# Nanobody substitutions against an SRPBCC family protein

The target is an SRPBCC family protein from Hoeflea; the sequence shown may be one domain of it.

Target sequence: MGSRNDAPRPSLKVFVNAAPVAVFSVLSDMENRASFLSSVRRVIKVQPLPVEAGTSVREKRAIGTVFSRSFRIVEYRPPDYIAFSQRWLGLPIRLEITLRDERGGTLVTAHVASYPMAALRPIVRLIAAHWLRQWENDLSDIKRHVEPRANPAWREKLQDRQSSGPSGGSRRPSK

Starting nanobody, with residues in both chains numbered sequentially as shown: DVQLQASGGGSVQAGGSLRLSCVASQNIDNFAQMGWYRQVPGSQRERVALIAEDFTRYAGSVEGRFTISRDNAKNSIYLQMNNLKPEDSAVYYCRAVTRSSYWGQGTQVTVSS

Predicted starting complex, target first:
Amino acid sequence: MGSRNDAPRPSLKVFVNAAPVAVFSVLSDMENRASFLSSVRRVIKVQPLPVEAGTSVREKRAIGTVFSRSFRIVEYRPPDYIAFSQRWLGLPIRLEITLRDERGGTLVTAHVASYPMAALRPIVRLIAAHWLRQWENDLSDIKRHVEPRANPAWREKLQDRQSSGPSGGSRRPSK
Amino acid sequence: DVQLQASGGGSVQAGGSLRLSCVASQNIDNFAQMGWYRQVPGSQRERVALIAEDFTRYAGSVEGRFTISRDNAKNSIYLQMNNLKPEDSAVYYCRAVTRSSYWGQGTQVTVSS
Repeated sequence: MGSRNDAPRPSLKVFVNAAPVAVFSVLSDMENRASFLSSVRRVIKVQPLPVEAGTSVREKRAIGTVFSRSFRIVEYRPPDYIAFSQRWLGLPIRLEITLRDERGGTLVTAHVASYPMAALRPIVRLIAAHWLRQWENDLSDIKRHVEPRANPAWREKLQDRQSSGPSGGSRRPSK
Repeated sequence: DVQLQASGGGSVQAGGSLRLSCVASQNIDNFAQMGWYRQVPGSQRERVALIAEDFTRYAGSVEGRFTISRDNAKNSIYLQMNNLKPEDSAVYYCRAVTRSSYWGQGTQVTVSS
């Protein structure tokens, strides 16, 4: 007994109607996070490039300077797995994201992995839950960004509706 | 092991066009994604464009001007670069990604005012 597995870990699942390679390409696009995440005002630094395990990201969040955050990619396995580490009050917390192909779409599973340190405190659990709620919003934004760009049928219907309007201003789809 | 050969660089006046090619040593259907990166001396490589099956994605600075495409029969990807600006001057590298990354040698693009 006494295992971290005796208590539920914060987790979330999001289904994205796009292939894992498309979802991963947006999820791992650290340099351009401000263009598709409402929570990110600007990306300050991504180093080293290109994005791989060991890459650190520093970004300014949408509200105030207190929301400038740094995190690091600790595992990078396209197209189906990426893991991040972020320090909160000096405590390293790891987030793991798995992308599983489910019949032409992707089931994205994100969960906070246990510390190596066995001394869990309620504060660590609250920090982990808070971080995962931020990721819930971010994954929602990623879903909204990826699906129209990766779904030919849905993309075609949008283009038909746009083309039949008075103005046909459109950008090249990301597919 | 995968080998990639990038070509098509050169010098061009601002507003001009170039087309880069990258030929892979194996069937490009085997890769999770392919893409183009660029690097100026003293800076890190940055992603310019990627392609994964039918999905494409561009850096904001080149969107609308650059187009990535692929030709499976020739095991190649291409980068059509239109309306080139001096800021686009860099060494361009192609990349193929599986569980590992493979890089081509660079091809120099120089855009003069």

Every structure and every change in binding described here is computed, not measured.

## Asparagine 30 to aspartate, arginine 57 to leucine

The first candidate changes asparagine 30 to aspartate in CDR1, the binder's first binding loop, and arginine 57 to leucine in CDR2, the second. It is a far better predicted binder than the starting design, and it becomes the working design.

The model gives no reliable placement for the starting nanobody, so the old contacts of Asn30 and Arg57 are unknown. In the new complex, the binder's Leu57 rests against the target's Ser25 and Val26, while Asp30 holds no lasting contact. A nonpolar leucine probably suits Val26 better than a charged arginine does, but the two substitutions came together and their effects can't be separated.

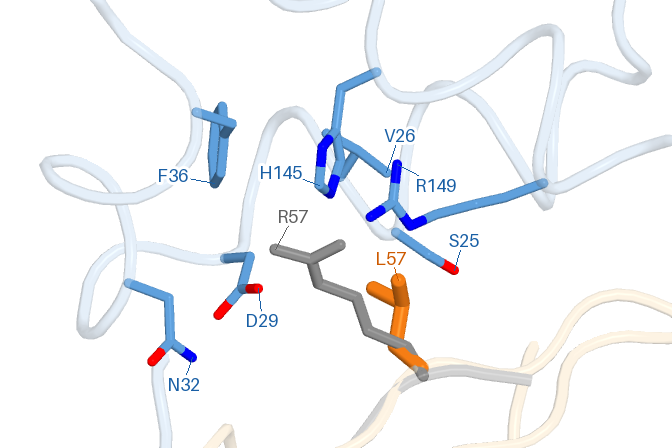
Arginine 57 to leucine near the target's Ser25 and Val26, with the old side chain gray, the new one orange and the target's residues blue. These views use one predicted model apiece and draw its polar contacts as dashes; the text goes by what most predictions agree on, which may be fewer bonds.

## Alanine 32 to leucine, leucine 50 to threonine

This candidate changes alanine 32 to leucine in CDR1 and leucine 50 to threonine in CDR2. It is a poorer predicted binder, so the working design stays as it was.

In the working design, the binder's Ala32 touches the target's Pro78, and Leu50 touches Ser25. The larger Leu32 reaches Pro79 as well as Pro78, but Thr50 makes no stable contact. The binder's Ser101, in CDR3, the third binding loop, also loses a hydrogen bond to the target's Glu52. The extra reach at position 32 doesn't make up for the rest; one likely reason is that threonine, smaller and more polar than leucine, offers less nonpolar surface at position 50.

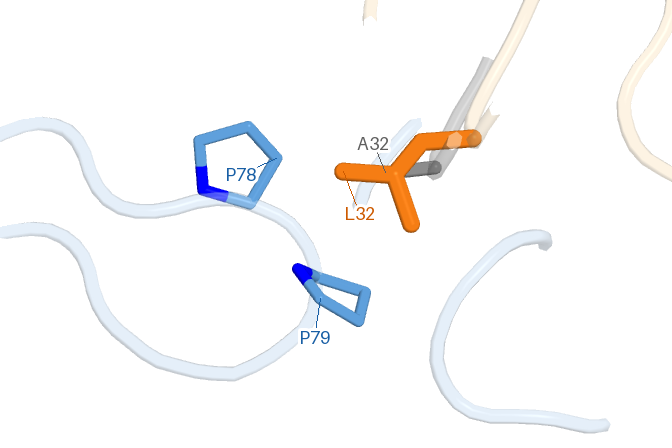
Alanine 32 to leucine beside the target's Pro78 and Pro79.

## Glutamate 53 to glutamine, serine 101 to threonine

Here glutamate 53 in CDR2 becomes glutamine, and serine 101 in CDR3 becomes threonine. Predicted affinity is about the same, and the working design is kept.

Glu53 lies against the target's Val21, and so does Gln53. The two side chains are close in size and differ mainly in charge, which suggests that the negative charge matters little for this contact. At position 101, the hydrogen bond from the binder's serine to the target's Glu52 disappears with threonine. The binder's Arg95 also comes away from the target's Pro50. The contacts don't show why these losses cost so little.

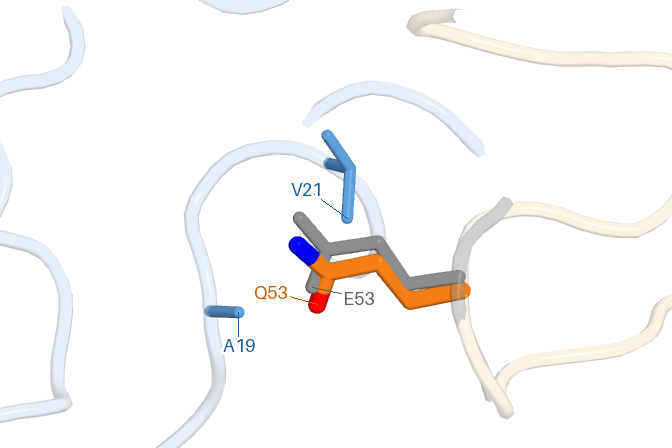
Glutamate 53 to glutamine beside the target's Ala19 and Val21.

## Phenylalanine 55 to leucine, valine 97 to glycine

This candidate changes phenylalanine 55 to leucine in CDR2 and valine 97 to glycine in CDR3. By the model it is more likely to bind, and it becomes the new working design.

The local contacts alone would not suggest this. The binder's Phe55 covers the target's Ala22, Ser25, Val26, Arg149 and Ala150, whereas Leu55 keeps only Ala22 and Arg149. Val97 touches Pro78; Gly97 has no side chain to do so. Elsewhere, the binder's Ala32 moves from Pro78 to Val21, and both Leu50 and Arg95 lose contacts, with Ser25 and Pro50 respectively. In return, the binder's Gln33 forms a hydrogen bond to Ser25, and the backbone of Gly60 forms one to Asn32. Those new polar contacts may offset the lost ones, though that is only an inference.

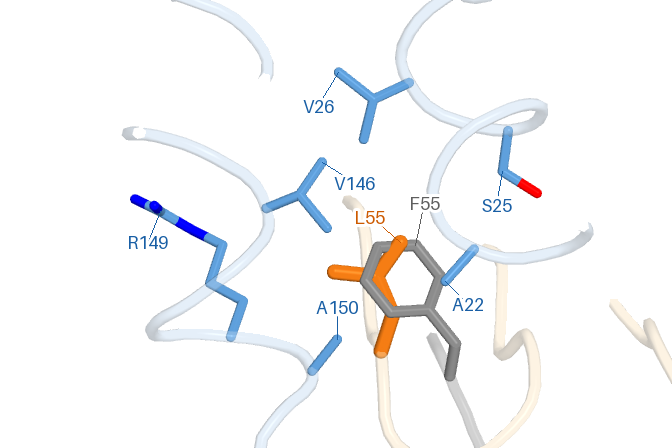
Phenylalanine 55 to leucine near the target's Ala22, Ser25, Arg149 and Ala150.

## Glutamate 53 to tryptophan, aspartate 54 to leucine, tyrosine 58 to phenylalanine, arginine 99 to histidine

Three of these substitutions lie in CDR2: glutamate 53 to tryptophan, aspartate 54 to leucine and tyrosine 58 to phenylalanine. The fourth, arginine 99 to histidine, is in CDR3. Together they are predicted to weaken binding by a large margin, and the working design is unchanged.

In that design, the binder's Glu53 touches the target's Val21, Asp54 touches Pro152, and Tyr58 only grazes Asn32. Arg99 does more: it forms hydrogen bonds to the backbone of Arg77 and Pro78 and a salt bridge with Asp80. The variant has no reliable modelled placement, so its contacts can't be read. Histidine is shorter and usually carries less positive charge than arginine, so a weaker pairing with Asp80 is a plausible part of the loss, but any of the four could contribute.

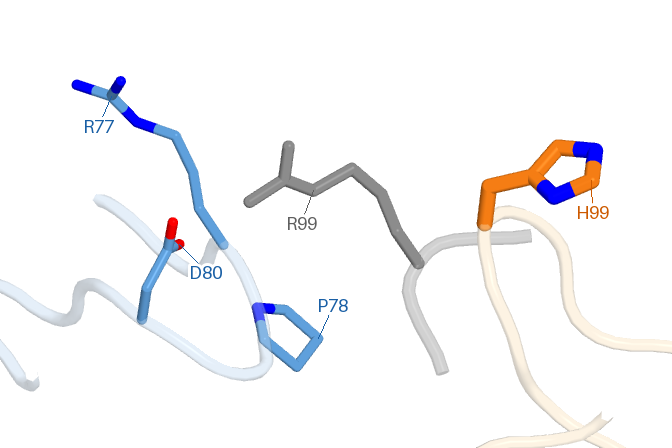
Arginine 99 to histidine near the target's Arg77, Pro78 and Asp80, with the variant laid onto the earlier design's pose.

## Aspartate 54 to glutamine, threonine 56 to proline

Both of these substitutions are in CDR2: aspartate 54 to glutamine and threonine 56 to proline. Predicted affinity is lower, and the working design carries on.

The binder's Asp54 rests against the target's Pro152, a contact that Gln54 does not keep. Position 56 has no lasting contact with either residue. The lost touch on Pro152 may explain some of the decline, but proline also restricts the backbone, and this pair can't tell the two effects apart.

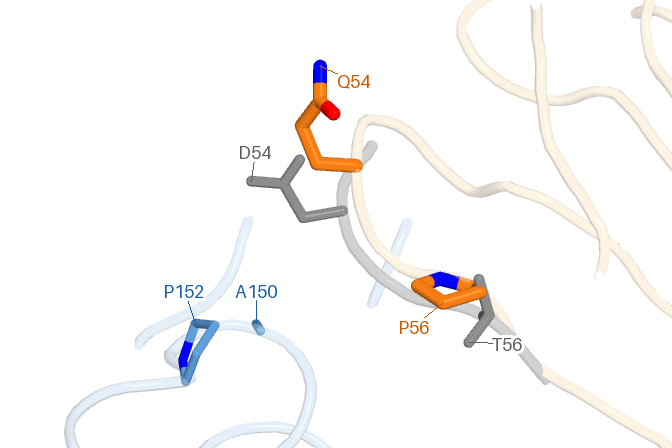
Aspartate 54 to glutamine and threonine 56 to proline near the target's Ala150 and Pro152.

## Leucine 55 to phenylalanine, glycine 97 to glutamate

This candidate changes leucine 55 to phenylalanine in CDR2, restoring the original residue there, and glycine 97 to glutamate in CDR3. It is a far poorer predicted binder and is not carried forward.

The binder's Leu55 sits against the target's Ala22 and Arg149, while Gly97 makes no steady contact. The model finds no dependable placement for the variant. Phenylalanine made broad contacts at position 55 in an earlier working design, so it is not an obvious culprit. Glutamate brings a negative charge to a loop whose Arg99 pairs with the target's acidic Asp80, and that may be unfavorable. The pair does not settle the question.

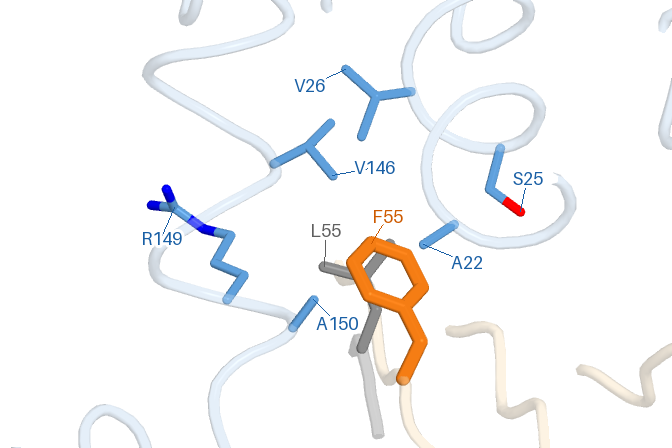
Leucine 55 to phenylalanine near the target's Ala22, Ser25, Arg149 and Ala150.

## Alanine 52 to glycine, glutamate 53 to lysine

Two neighbors in CDR2 change here: alanine 52 to glycine and glutamate 53 to lysine. The model rates this candidate far less likely to bind, and the working design holds.

Both original residues touch the target's Val21. In the variant, neither does. Glycine has no side chain to offer Val21, which probably accounts for the lost contact at position 52. Lys53 reverses the charge of glutamate and also makes no stable contact. The loss of both touches fits the poorer prediction, though its size is hard to explain from them alone.

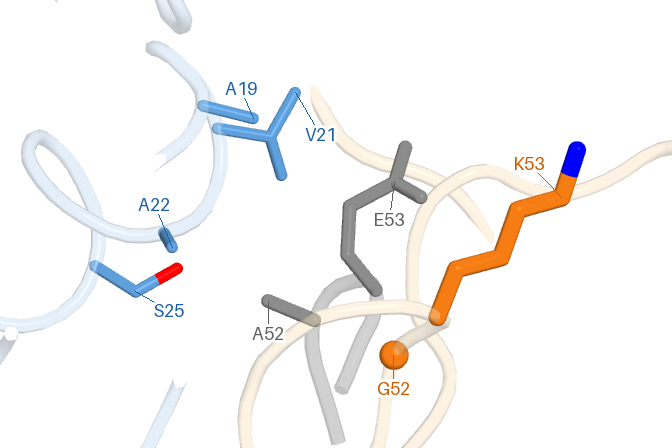
Alanine 52 to glycine and glutamate 53 to lysine near the target's Ala19 and Val21.

## Leucine 55 to phenylalanine, leucine 57 to arginine

Both substitutions here, leucine 55 to phenylalanine and leucine 57 to arginine, return CDR2 positions to their starting residues. The combination is predicted to weaken binding greatly, so it is set aside.

The binder's Leu55 contacts the target's Ala22 and Arg149, and Leu57 contacts Ser25 and Val26. No trustworthy arrangement is available for the variant. A charged arginine is probably a poor partner for nonpolar Val26, in line with the first candidate, but phenylalanine changes at the same time and the effects remain mixed.

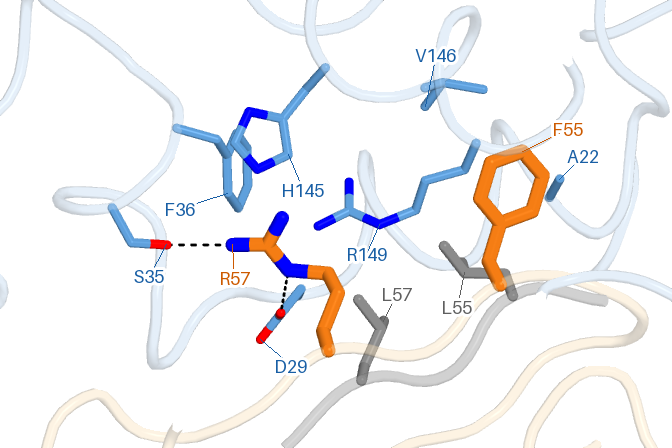
Leucine 57 to arginine and leucine 55 to phenylalanine near the target's Ala22, Asp29, His145 and Arg149.

## Alanine 52 to histidine, tyrosine 58 to phenylalanine

This CDR2 pair changes alanine 52 to histidine and tyrosine 58 to phenylalanine. Predicted affinity is much lower, and the working design remains in place.

The binder's Ala52 sits against the target's Val21, and Tyr58 has only a faint contact with Asn32. The variant's own position on the target is uncertain. Histidine is larger and more polar than alanine, so it may be a poor match for the space beside Val21. Tyrosine to phenylalanine removes only a hydroxyl group, but its share of the loss is not isolated.

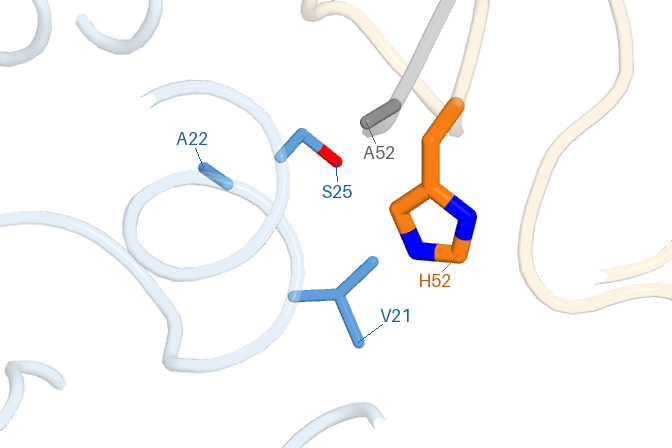
Alanine 52 to histidine near the target's Val21, Ala22 and Ser25.

## Glutamine 33 to tryptophan, leucine 55 to tyrosine

Glutamine 33 in CDR1 becomes tryptophan, and leucine 55 in CDR2 becomes tyrosine. The result is a far poorer predicted binder, and the working design does not change.

Two contacts are at stake: the binder's Gln33 has its hydrogen bond to the target's Ser25, and Leu55 lies on Ala22 and Arg149. What replaces them is unclear, because the variant's predicted pose can't be relied on. Tryptophan is much bulkier than glutamine and may crowd the area around Ser25. Tyrosine could also be involved.

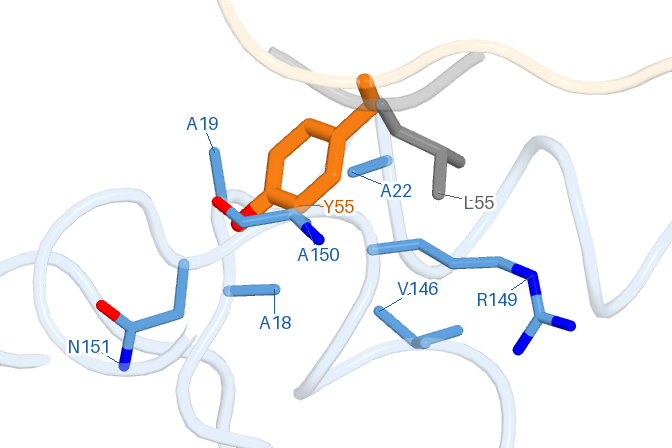
Leucine 55 to tyrosine near the target's Ala22, Arg149 and Ala150, with the variant laid onto the earlier design's pose.

## Leucine 55 to threonine, arginine 95 to glutamate

This candidate combines leucine 55 to threonine in CDR2 with arginine 95 to glutamate in CDR3. It is predicted to bind far more weakly, and the working design stands.

The binder's Leu55 provides contact with the target's Ala22 and Arg149. Arg95 has no steady partner in the working design, so there is no established contact for glutamate to break. The variant's placement is unresolved. Threonine is smaller and more polar than leucine and may cover Ala22 less well, but the charge reversal at position 95 can't be excluded as a cause.

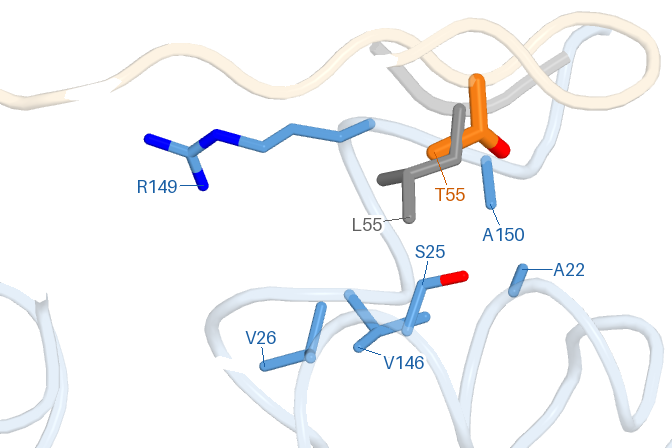
Leucine 55 to threonine near the target's Ala22, Ser25 and Arg149, with the variant laid onto the earlier design's pose.

## Alanine 32 to serine, aspartate 54 to phenylalanine, leucine 55 to tyrosine, tyrosine 58 to leucine

The CDR1 substitution is alanine 32 to serine; aspartate 54 to phenylalanine, leucine 55 to tyrosine and tyrosine 58 to leucine are in CDR2. By the model, this group is far less likely to bind, and none of it is kept.

Before the change, the binder's Ala32 touches the target's Val21, Asp54 touches Pro152, Leu55 touches Ala22 and Arg149, and Tyr58 brushes Asn32. No new contacts can be assigned with confidence. Serine places a polar hydroxyl where alanine met nonpolar Val21, which may be unhelpful. With four changes at once, the main cause is unknown.

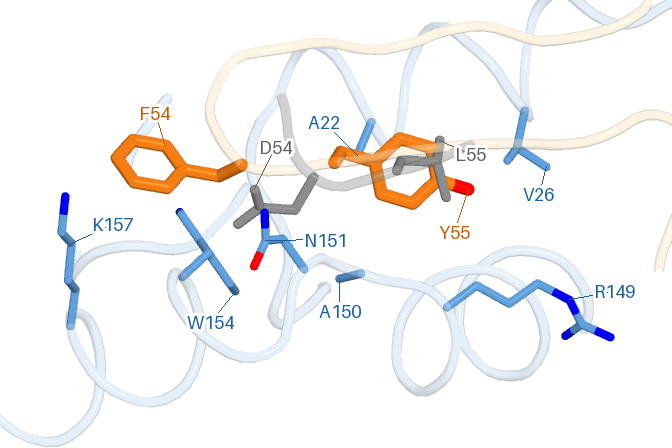
Leucine 55 to tyrosine and aspartate 54 to phenylalanine near the target's Ala22, Arg149, Ala150 and Trp154.

## Alanine 52 to asparagine, leucine 57 to phenylalanine

In CDR2, alanine 52 becomes asparagine and leucine 57 becomes phenylalanine. This candidate is a much poorer predicted binder, leaving the working design as it was.

The binder's Ala52 meets the target's Val21, and Leu57 meets Ser25 and Val26. The variant lacks a believable modelled pose. Asparagine is polar and larger than alanine, so it is probably less at ease beside Val21. Phenylalanine stays nonpolar but is bulkier than leucine, and its effect is not separated here.

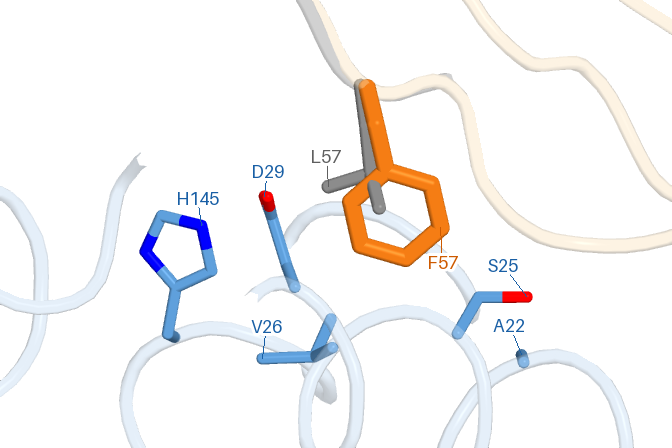
Leucine 57 to phenylalanine near the target's Ser25, Val26 and His145, with the variant laid onto the earlier design's pose.

## Leucine 50 to arginine, glutamate 53 to arginine, leucine 55 to threonine, leucine 57 to histidine

Four CDR2 residues change: leucine 50 to arginine, glutamate 53 to arginine, leucine 55 to threonine and leucine 57 to histidine. Predicted affinity falls sharply, and the working design is retained.

The binder's Leu50 lightly touches the target's Ser25, Glu53 touches Val21, Leu55 covers Ala22 and Arg149, and Leu57 covers Ser25 and Val26. The model can't place the variant securely. Two added arginines make this loop much more positive, which may be unfavorable near the target's own Arg149. The individual contributions are unknown.

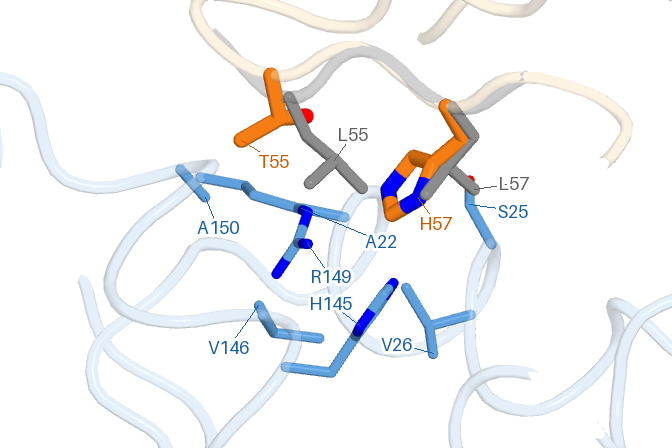
Leucine 55 to threonine and leucine 57 to histidine near the target's Ala22, Ser25, Val26 and Arg149, with the variant laid onto the earlier design's pose.

## Glutamine 33 to threonine, leucine 50 to isoleucine, leucine 55 to phenylalanine, tyrosine 58 to phenylalanine

This candidate changes glutamine 33 to threonine in CDR1, along with leucine 50 to isoleucine, leucine 55 to phenylalanine and tyrosine 58 to phenylalanine in CDR2. It is predicted to strengthen binding, and it becomes the new working design.

The binder's Thr33 gives up glutamine's hydrogen bond to the target's Ser25 and touches Val21 instead. Ile50 keeps the same light contact with Ser25. Phe55 spreads over Ala22, Ser25, Arg149 and Ala150, where Leu55 reached only Ala22 and Arg149. Phe58 loses the slight touch on Asn32. Elsewhere, the binder's Glu63 gains a salt bridge with Arg149, while Ala32 and Glu53 leave Val21. The larger phenylalanine at position 55 probably helps by covering more of the target, but the four substitutions are not tested apart.

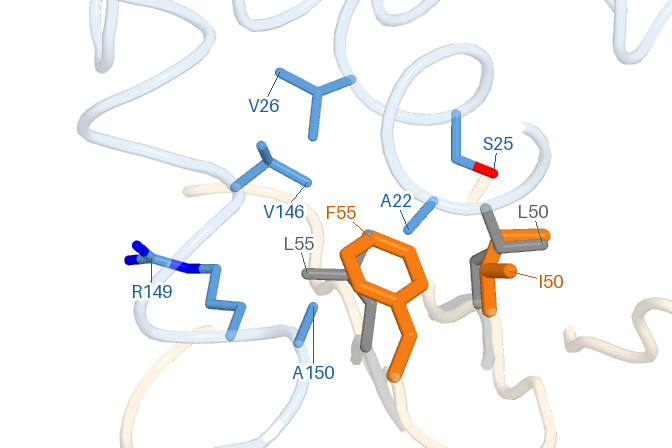
Leucine 55 to phenylalanine and leucine 50 to isoleucine near the target's Ala22, Ser25, Arg149 and Ala150.

## Alanine 52 to glycine, phenylalanine 55 to isoleucine, threonine 56 to isoleucine, leucine 57 to methionine

All four substitutions are in CDR2: alanine 52 to glycine, phenylalanine 55 to isoleucine, threonine 56 to isoleucine and leucine 57 to methionine. The candidate is a far poorer predicted binder, so the working design is kept.

The binder's Phe55 covers the target's Ala22, Ser25, Arg149 and Ala150, and Leu57 lies on Ser25 and Val26. Ala52 and Thr56 make only slight contact, with Val21 and Arg149. The variant's pose is too uncertain to compare. Isoleucine is smaller than phenylalanine and may cover less at position 55, but no single change can be blamed.

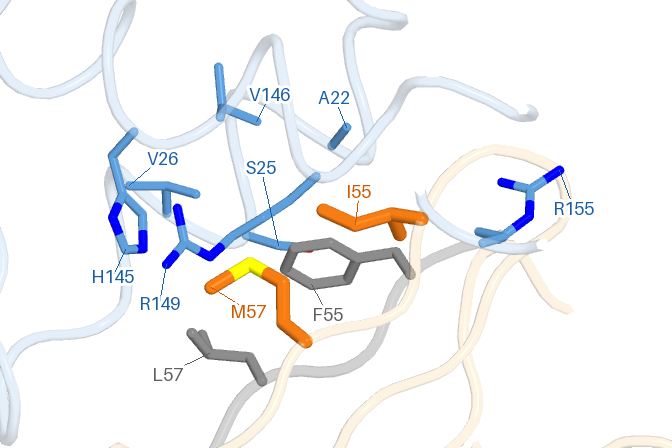
Phenylalanine 55 to isoleucine and leucine 57 to methionine near the target's Ala22, Ser25, Val26 and Arg149.

## Alanine 52 to proline, phenylalanine 55 to histidine, leucine 57 to proline, alanine 59 to leucine

CDR2 changes at four places: alanine 52 to proline, phenylalanine 55 to histidine, leucine 57 to proline and alanine 59 to leucine. Together they are predicted to weaken binding severely, and the working design is not replaced.

The same broad Phe55 and Leu57 contacts are at risk here, along with faint touches from the binder's Ala52 to the target's Val21 and from Ala59 to Asn32. The variant yields no dependable set of contacts. Two prolines would restrict the loop's backbone and may keep it from adopting the shape the working design uses. The other two changes could matter as well.

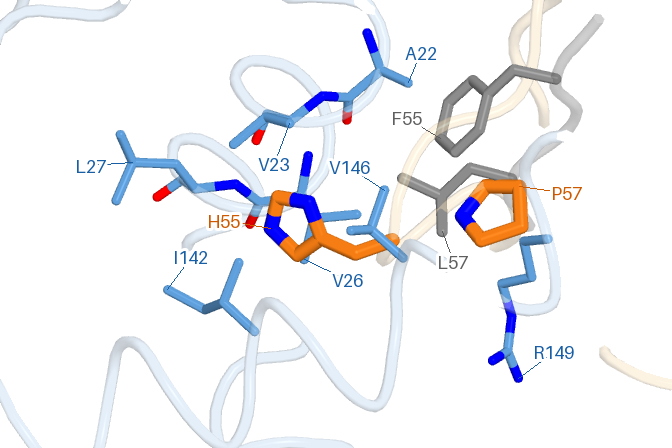
Phenylalanine 55 to histidine and leucine 57 to proline near the target's Ala22, Val26 and Arg149, with the variant laid onto the earlier design's pose.

## The best design

The best design overall is the one that introduced Thr33, Ile50, Phe55 and Phe58 together. It also carries Asp30, Leu57 and Gly97 from earlier steps, and it is a far better predicted binder than the starting nanobody.

Final sequence: DVQLQASGGGSVQAGGSLRLSCVASQNIDDFATMGWYRQVPGSQRERVAIIAEDFTLFAGSVEGRFTISRDNAKNSIYLQMNNLKPEDSAVYYCRAGTRSSYWGQGTQVTVSS

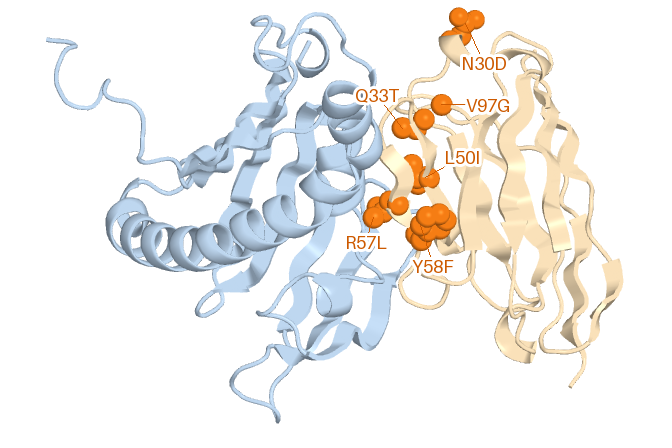
The whole final complex, with the target pale blue, the binder pale orange and the side chains that differ from the start shown as orange spheres.

## What this target wants from a binder

The predictions favor a nonpolar center in CDR2. At position 55, a large nonpolar side chain looks best: phenylalanine covers the target's Ala22, Ser25, Arg149 and Ala150, and leucine also served in a working design. Threonine, tyrosine, histidine and isoleucine appear there only in much poorer combinations, so none is ruled out alone. At position 57, leucine suits Ser25 and Val26. Arginine, phenylalanine, histidine, methionine and proline all did poorly there, but always with other changes.

Near Val21, small residues are the safer choice. Alanine at position 52 outlasts glycine, histidine, asparagine and proline, and threonine at position 33 makes a useful contact. Position 53 tolerates glutamine in place of glutamate, while candidates with lysine, arginine or tryptophan there fare much worse. Position 50 seems to favor leucine or isoleucine over threonine or arginine, again with companions clouding the picture.

Charge should be matched around the edges. In the final complex, the binder's Arg99 pairs with the target's Asp80, Arg47 with Asp29, and Glu63 with Arg149. Arg99 was changed only once, within a much poorer group, and the other two were never varied. The binder's Gln44 also forms hydrogen bonds to the backbone of Val46 and Leu49, while Tyr37, Arg45 and Trp103 rest against Pro50, and Thr98 against Pro78 and Pro79. These untested contacts are sensible ones to preserve.

What the predictions advise against is extra positive charge in CDR2, proline in that loop, and several simultaneous changes to its contact residues. One weak spot remains: the binder's Glu46 sits close to the target's Glu31, and two like charges there probably don't help.